# Designing a minibinder for an OsmC family peroxiredoxin

The target is an OsmC family peroxiredoxin from Chloroflexota.

Target sequence: MAERVIVRQNRAFETEILAADPHDPHAEHLHPVQHIHQLTPYGMLLAGLTACTAIVLHTYAQYHDVALDEVELRARYDRVFAEDCEHCEGIDEYEEQIEEEIVLTGDLTAQERSKLLVISRQCPIHKMLAHGIEVRSYLAEEPAPDEAM

Starting minibinder: GLSLAEHIYIALEMINIEDVDEAIKLAKFAKKQAKKTDDEGERLFLIGAKKAIQKKHGIKEEELN

Here is the predicted structure of the unmutated complex.
Amino acid sequence: MAERVIVRQNRAFETEILAADPHDPHAEHLHPVQHIHQLTPYGMLLAGLTACTAIVLHTYAQYHDVALDEVELRARYDRVFAEDCEHCEGIDEYEEQIEEEIVLTGDLTAQERSKLLVISRQCPIHKMLAHGIEVRSYLAEEPAPDEAM
Amino acid sequence: GLSLAEHIYIALEMINIEDVDEAIKLAKFAKKQAKKTDDEGERLFLIGAKKAIQKKHGIKEEELN
């Protein structure tokens, strides 16, 4: 099932996180999260992403006198089947993606709303996820002979 | 700049920290890193995170020097 998180933040940076309780088999509703250990690993990733996006948007708006009152970010982790490719035949072929829906509340022009969307992509977590991070693994030959440790 | 893990840590601790002394330490760190970064998005994030921590805990700017 898709993991879902909602972050709400006002211009004073007062922030609420909503996520499904991982121990609730009927996780139809998102509940306020008071401690980060109530989040799954994917929930932590999504909450970090959405909180970062909210912070960037409010910070930008304050520097540029944009009348942004509240941001609500709705993020979900999805698996979608890759579009049919000439050589991809299995139904097990899919892409993982994060969707982040942005709700902006305030006295905003259409131009300001469009600009805020562009700014949301400046969030460093967004950029790092979109770019990807190389993971390199290798065995060490031997532990270092460091007796002070 | 900061790693992916460091950005996630700051974003979550902005909400999760309850101890004011730890909040001051994190706000000081965000302030320092905001001055070092060449990345505008990272700067916006770090400045906002500092402000969010300050608002939540009642921390004045002079306490971050």

All structures and binding outcomes here are computed predictions, not measurements.

## The first helix and the loop before the third

Trial 1 changes the binder's L to K at position 12, D to Q at 39 and K to S at 55. With these in place, the target is predicted to be engaged far less well than by the template, meaning the best design so far. In the template, L12 nestles against target I36, M44, A47 and G48, D39 forms a salt bridge with target K127, and K55 rests on target A12. The variant has no reliable placement. A charge in L12's nonpolar site is a plausible cause, but the mutations cannot be separated.

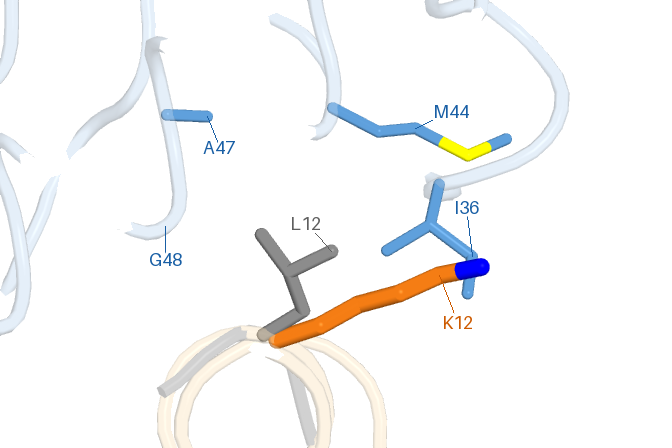
L to K at position 12, laid onto the template's pose near target I36, M44, A47 and G48, with the old side chain gray, the new one orange and target residues blue. In every panel, a dashed line is a polar contact in that particular model; the description keeps to bonds found in a majority of the models.

Trial 2 makes L to G at position 4, E to I at 18 and I to Q at 47. Affinity will probably fall sharply. Binder L4 covers target I125, M128 and I133, whereas glycine only grazes M128. Binder Q47 keeps target Y63 but loses T59, and position 18 contributes little either way. Binder L12 also leaves target A47 and G48, so nonpolar packing thins in several places.

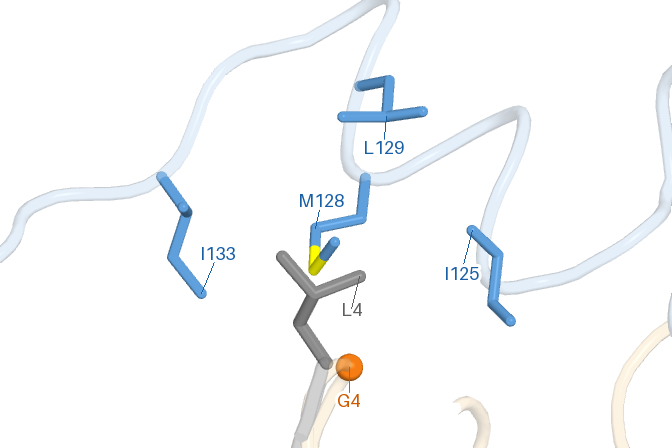
L to G at position 4, with target I125, M128, L129 and I133.

## The near end of the third helix and its neighbors

Trial 3, E to R at position 42, is predicted to be strongly affinity-reducing. Binder E42 only brushes target Q122 and P124, and arginine does the same while also reaching M128. These contacts do not explain so large an effect, although extra length or the reversed charge near target K127 may matter.

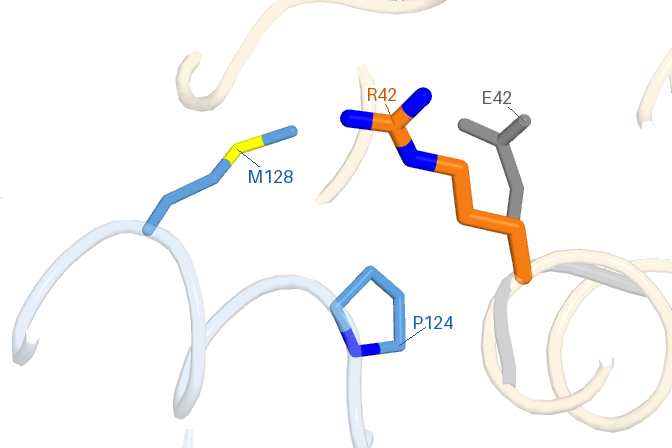
E to R at position 42, with target P124 and M128.

Trial 4 puts L to Q at position 44, and the modelled binder engages the target far less well than the template. Binder L44 lies against target V56, T59 and Y60, and its backbone hydrogen-bonds to T59. Glutamine keeps all of this except Y60. Since it is the only mutation, the site appears to need a nonpolar side chain that reaches the tyrosine.

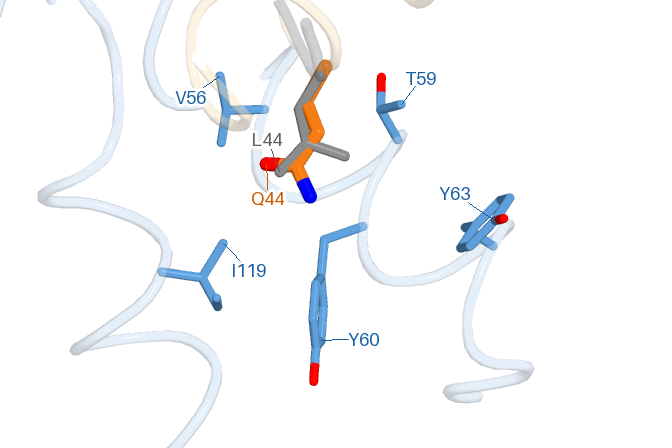
L to Q at position 44, with target V56, T59, Y60 and Y63.

Trial 5 combines A to Q at position 11, L to R at 12 and D to Y at 39. A steep drop in affinity is expected, and the model finds no convincing pose. Binder A11 and L12 both sit against target G48, where the lack of a side chain lets the helix come close. Long polar residues probably fit poorly there, though tyrosine at 39 also forfeits the salt bridge to target K127.

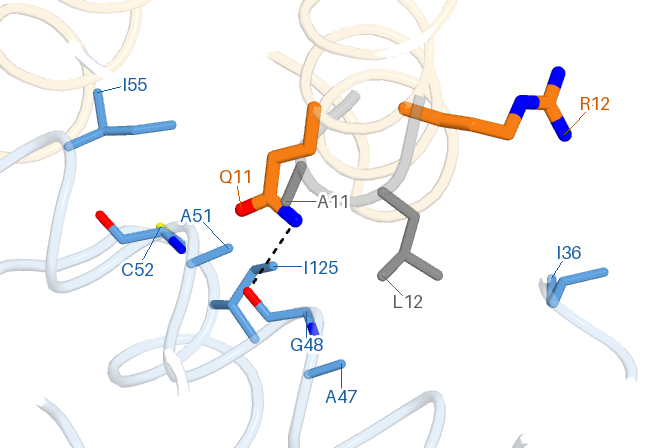
A to Q at position 11 and L to R at 12, with target I36, A47, G48 and A51.

Trial 6, G to T at position 41, is computed to be about affinity-neutral. Binder G41 skims target V56, Q122 and P124. Threonine leans on Q122 and hydrogen-bonds to its backbone and to target K127, but binder F45 loses target P124. Gain and loss may cancel, and the template keeps glycine.

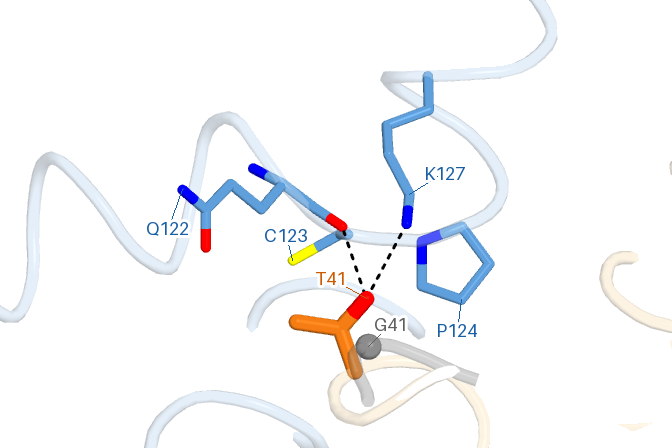
G to T at position 41, with target Q122, P124 and K127.

## Where the two helices meet the target

Trial 7 makes I to L at position 8, K to E at 51 and K to R at 55. With these in place, predicted engagement is better than the template's. Binder I8 packs only against target I125, while leucine, which branches farther from the backbone, adds L45 and G48. Binder R55 keeps target A12 and gains F13, as position 51 loosens its hold on F13. Fuller packing could explain the gain, but no mutation is tested alone. All three enter the template.

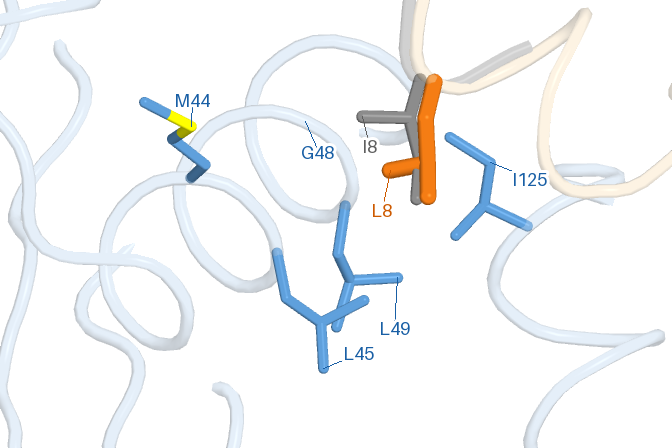
I to L at position 8, with target L45, G48 and I125.

Trial 8 brings L to N at position 12, E to Q at 42 and F to H at 45. Affinity will probably decrease greatly. Binder N12 makes no lasting contact where leucine met target I36, A47 and G48, and binder H7, L8 and A11 each lose a partner. Binder Q42 still meets target P124, and H45 keeps phenylalanine's partners, target C52, I55 and P124. The contacts point to position 12, though a more polar ring at 45 may also cost something.

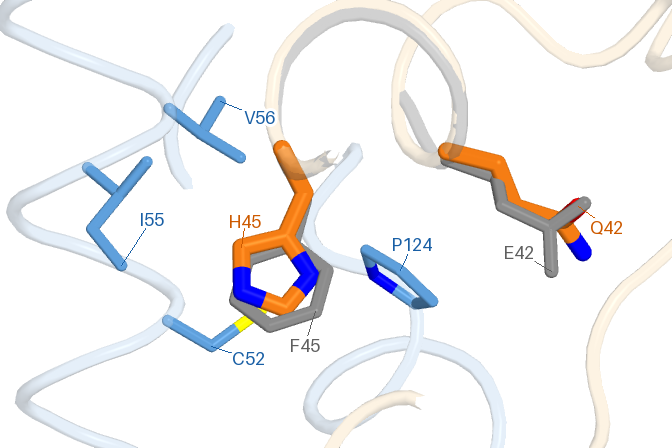
F to H at position 45 and E to Q at 42, with target C52, I55, V56 and P124.

## The end of the first helix and the middle of the third

Trial 9 changes N to Y at position 16, E to I at 18 and G to Q at 48. The set is predicted to be strongly affinity-reducing, with no dependable pose. In the template, binder N16 rests on target I36, E18 brushes target H35, and binder G48 faces target F13, I55 and T59. Any of the mutations could be responsible.

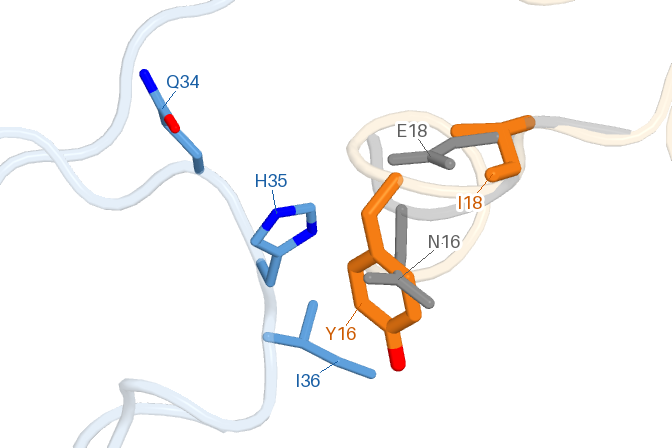
N to Y at position 16 and E to I at 18, laid onto the template's pose near target Q34, H35 and I36.

Trial 10 makes only G to M at position 48. The target is predicted to be engaged far less well, and again the binder cannot be placed with confidence. Glycine's light contact with target F13, I55 and T59 probably reflects a gap too narrow for a long side chain. The same crowding could account for trial 9.

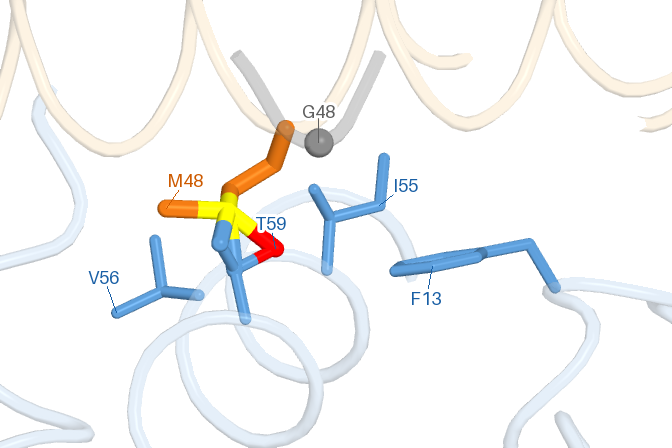
G to M at position 48, with target F13, I55, V56 and T59.

Trial 11 tests N to F at position 16, and affinity will probably increase. Asparagine packs only against target I36, whereas the phenyl ring spreads across I17, V33, Q34, H35, I36 and L39. Binder M14 also gains target A51. A broad hydrophobic side chain seems to suit this mostly loop-built surface, which hints that the tyrosine in trial 9 may not have been the problem. F16 joins the template.

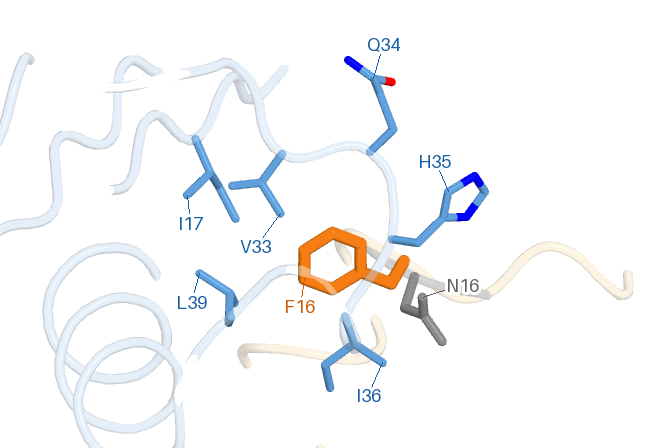
N to F at position 16, with target I17, V33, Q34, H35, I36 and L39.

## Along the third helix

Trial 12 combines L to D at position 4, L to T at 44 and G to S at 48. Its predicted effect is strongly affinity-reducing, and no trustworthy pose emerges. Aspartate brings charge to the patch of target I125, M128 and I133, threonine shortens the side chain facing target V56, T59 and Y60, and serine enters the narrow gap. Their separate costs are unknown.

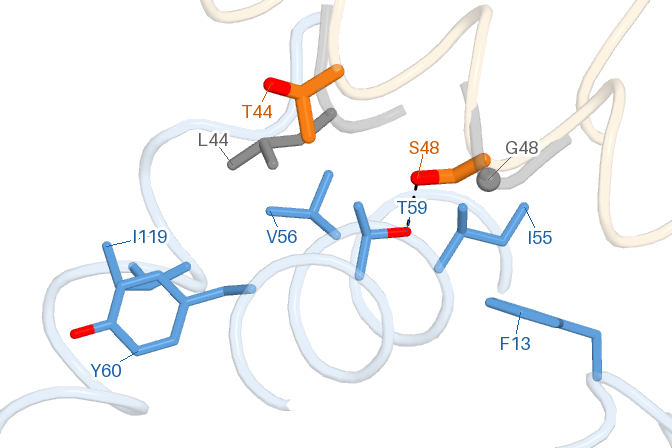
L to T at position 44 and G to S at 48, with target I55, V56, T59 and Y60.

Trial 13 makes G to L at position 41, and modelled engagement is worse than the template's. Leucine reaches target Q122 and binder A11 gains target C52, but binder L44 loses target V56 and F45 loses target P124. Like threonine, leucine seems to displace its neighbors, but it has no hydroxyl to compensate with hydrogen bonds.

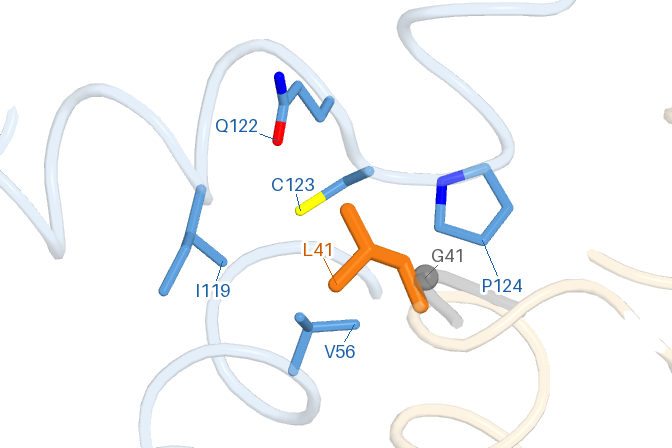
G to L at position 41, with target V56, Q122 and P124.

Trial 14 changes L to M at position 2, G to S at 48 and E to Y at 51. Affinity is expected to drop a long way. Positions 2 and 51 stay marginal. Binder S48 presses on target I55 and T59 and hydrogen-bonds to T59, yet binder L44 loses target Y60 and its backbone bond to T59, and binder I47 loses T59 too. Even serine may wedge the helix away, though it is not tested alone.

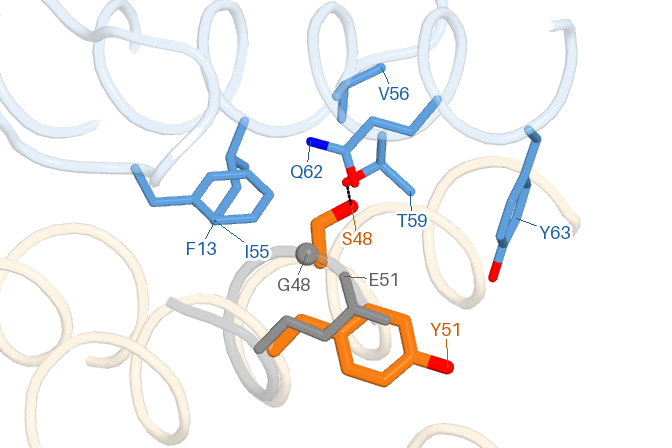
G to S at position 48 and E to Y at 51, with target F13, I55, T59 and Y63.

## The central patch and the interface rim

Trial 15 makes L to I at position 8, A to V at 49 and R to A at 55. The combination is computed to be roughly affinity-neutral. Binder I8 keeps target L45 and I125 but loses G48, alanine at 55 gives up target A12 and F13, and binder A11, M14 and F16 each shed a contact. In return, binder V49 settles on target I55 and E51 hydrogen-bonds to target Y63. Neither L8 nor R55 looks indispensable in this setting, but the template stands.

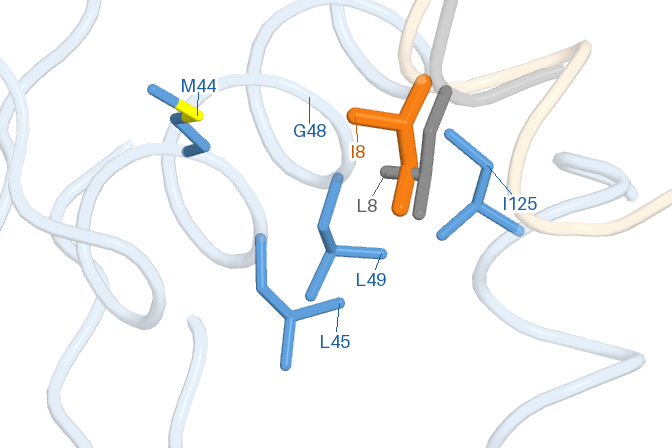
L to I at position 8, with target L45, G48 and I125.

Trial 16 changes L to M at position 8, F to N at 16 and E to Q at 51. With these in place, the target is predicted to be engaged less well. Binder M8 and Q51 keep their predecessors' contacts, while N16 retreats to target I36 and binder M14 loses target A51. This mirrors trial 11, so losing the ring is the likeliest cause.

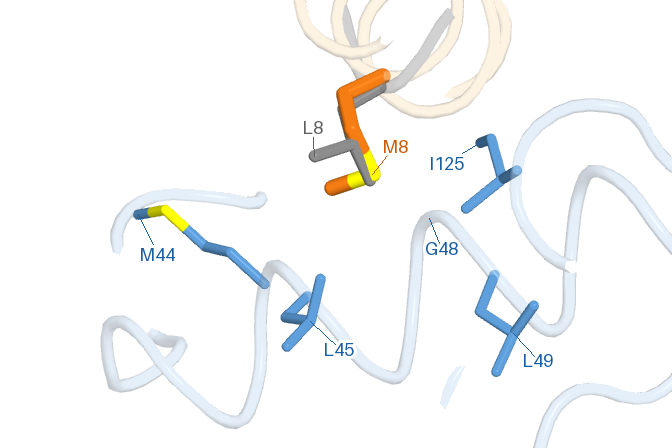
L to M at position 8, with target L45, G48 and I125.

Trial 17 tests E to L at position 51, and affinity will probably stay put. Glutamate skims target F13, Q62 and Y63, while leucine sits more firmly on F13. This rim position apparently tolerates both charged and nonpolar residues, and the template keeps E51.

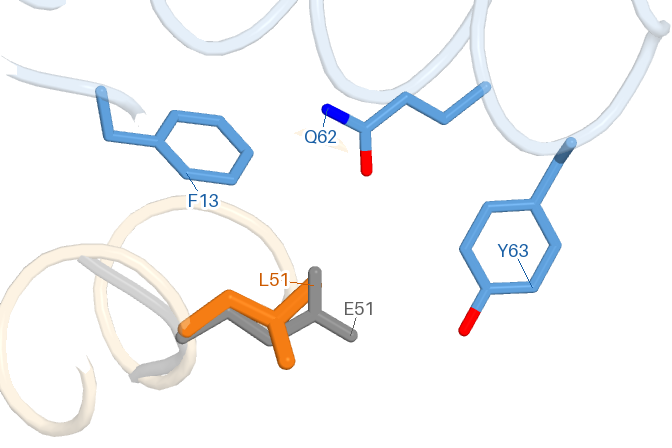
E to L at position 51, with target F13, Q62 and Y63.

Trial 18 combines S to T at position 3, A to G at 11 and M to P at 14. The prediction is strongly affinity-reducing. Position 3 still just grazes target M128, but binder G11 loses the packing on target G48, P14 abandons target A51 and I55, and F16 loses target L39. New hydrogen bonds from binder E51 to target Y63 and binder R55 to target Q62 do not compensate. Glycine and proline both tend to destabilize helices, which may add to the loss.

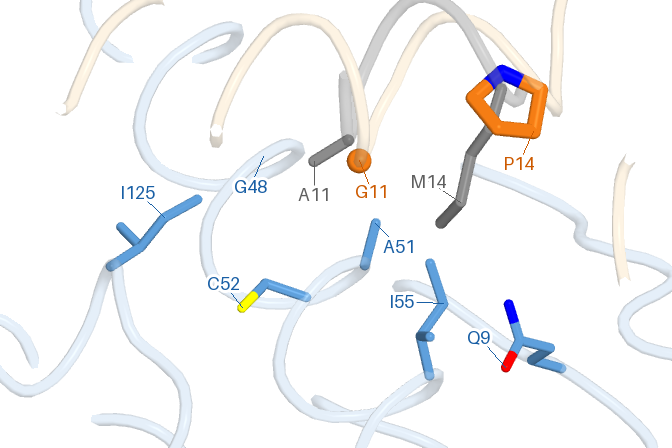
A to G at position 11 and M to P at 14, with target G48, A51 and I55.

Trial 19 makes E to W at position 42, and predicted engagement is far worse than the template's. Tryptophan lies on target P124 and M128, where glutamate only brushes P124 and Q122, but binder H7 loses M128. Both arginine and tryptophan reach toward M128 and remove a negative charge, so crowding or electrostatics could explain both results.

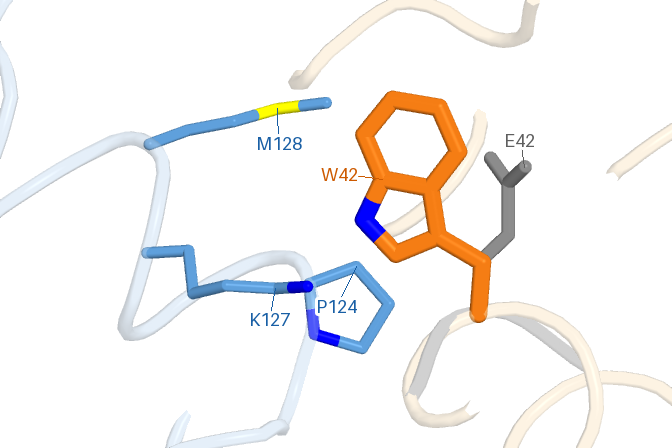
E to W at position 42, with target P124, K127 and M128.

## What this target wants from a binder

The best design comes from trial 11 and carries I to L at position 8, N to F at 16, K to E at 51 and K to R at 55. It is predicted to bind far better than the start, with a confidently modelled interface.

Final sequence: GLSLAEHLYIALEMIFIEDVDEAIKLAKFAKKQAKKTDDEGERLFLIGAKEAIQRKHGIKEEELN

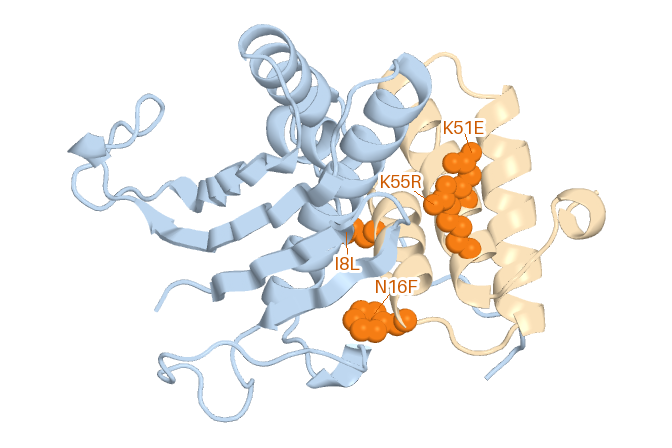
The final complex, with the target pale blue, the binder pale orange and the side chains that differ from the start as orange spheres.

The predictions favor a largely hydrophobic face on two helices. On the first, binder L4, H7 and L8 gather around target I125, a small A11 and a nonpolar L12 cover target G48, and M14 and I15 reach target I55 and I17, respectively. An aromatic F16 beside target I36 is the one gain traced to a single mutation.

On the third helix, they favor a nonpolar L44 against target V56, T59 and Y60, and glycine at 48 to allow a close approach. Binder F45 and I47 add packing, and D39 pairs with target K127, although none of these is tested alone. Binder positions 51 and 55 appear more forgiving, and 41 accepts threonine better than leucine.

The predictions argue against polar or charged replacements for the binder's leucines at 4, 12 and 44, any enlargement at 48, bulky substitutes for E42, and helix breakers at 11 and 14. A new contact tends not to pay when it costs the neighboring residues their packing.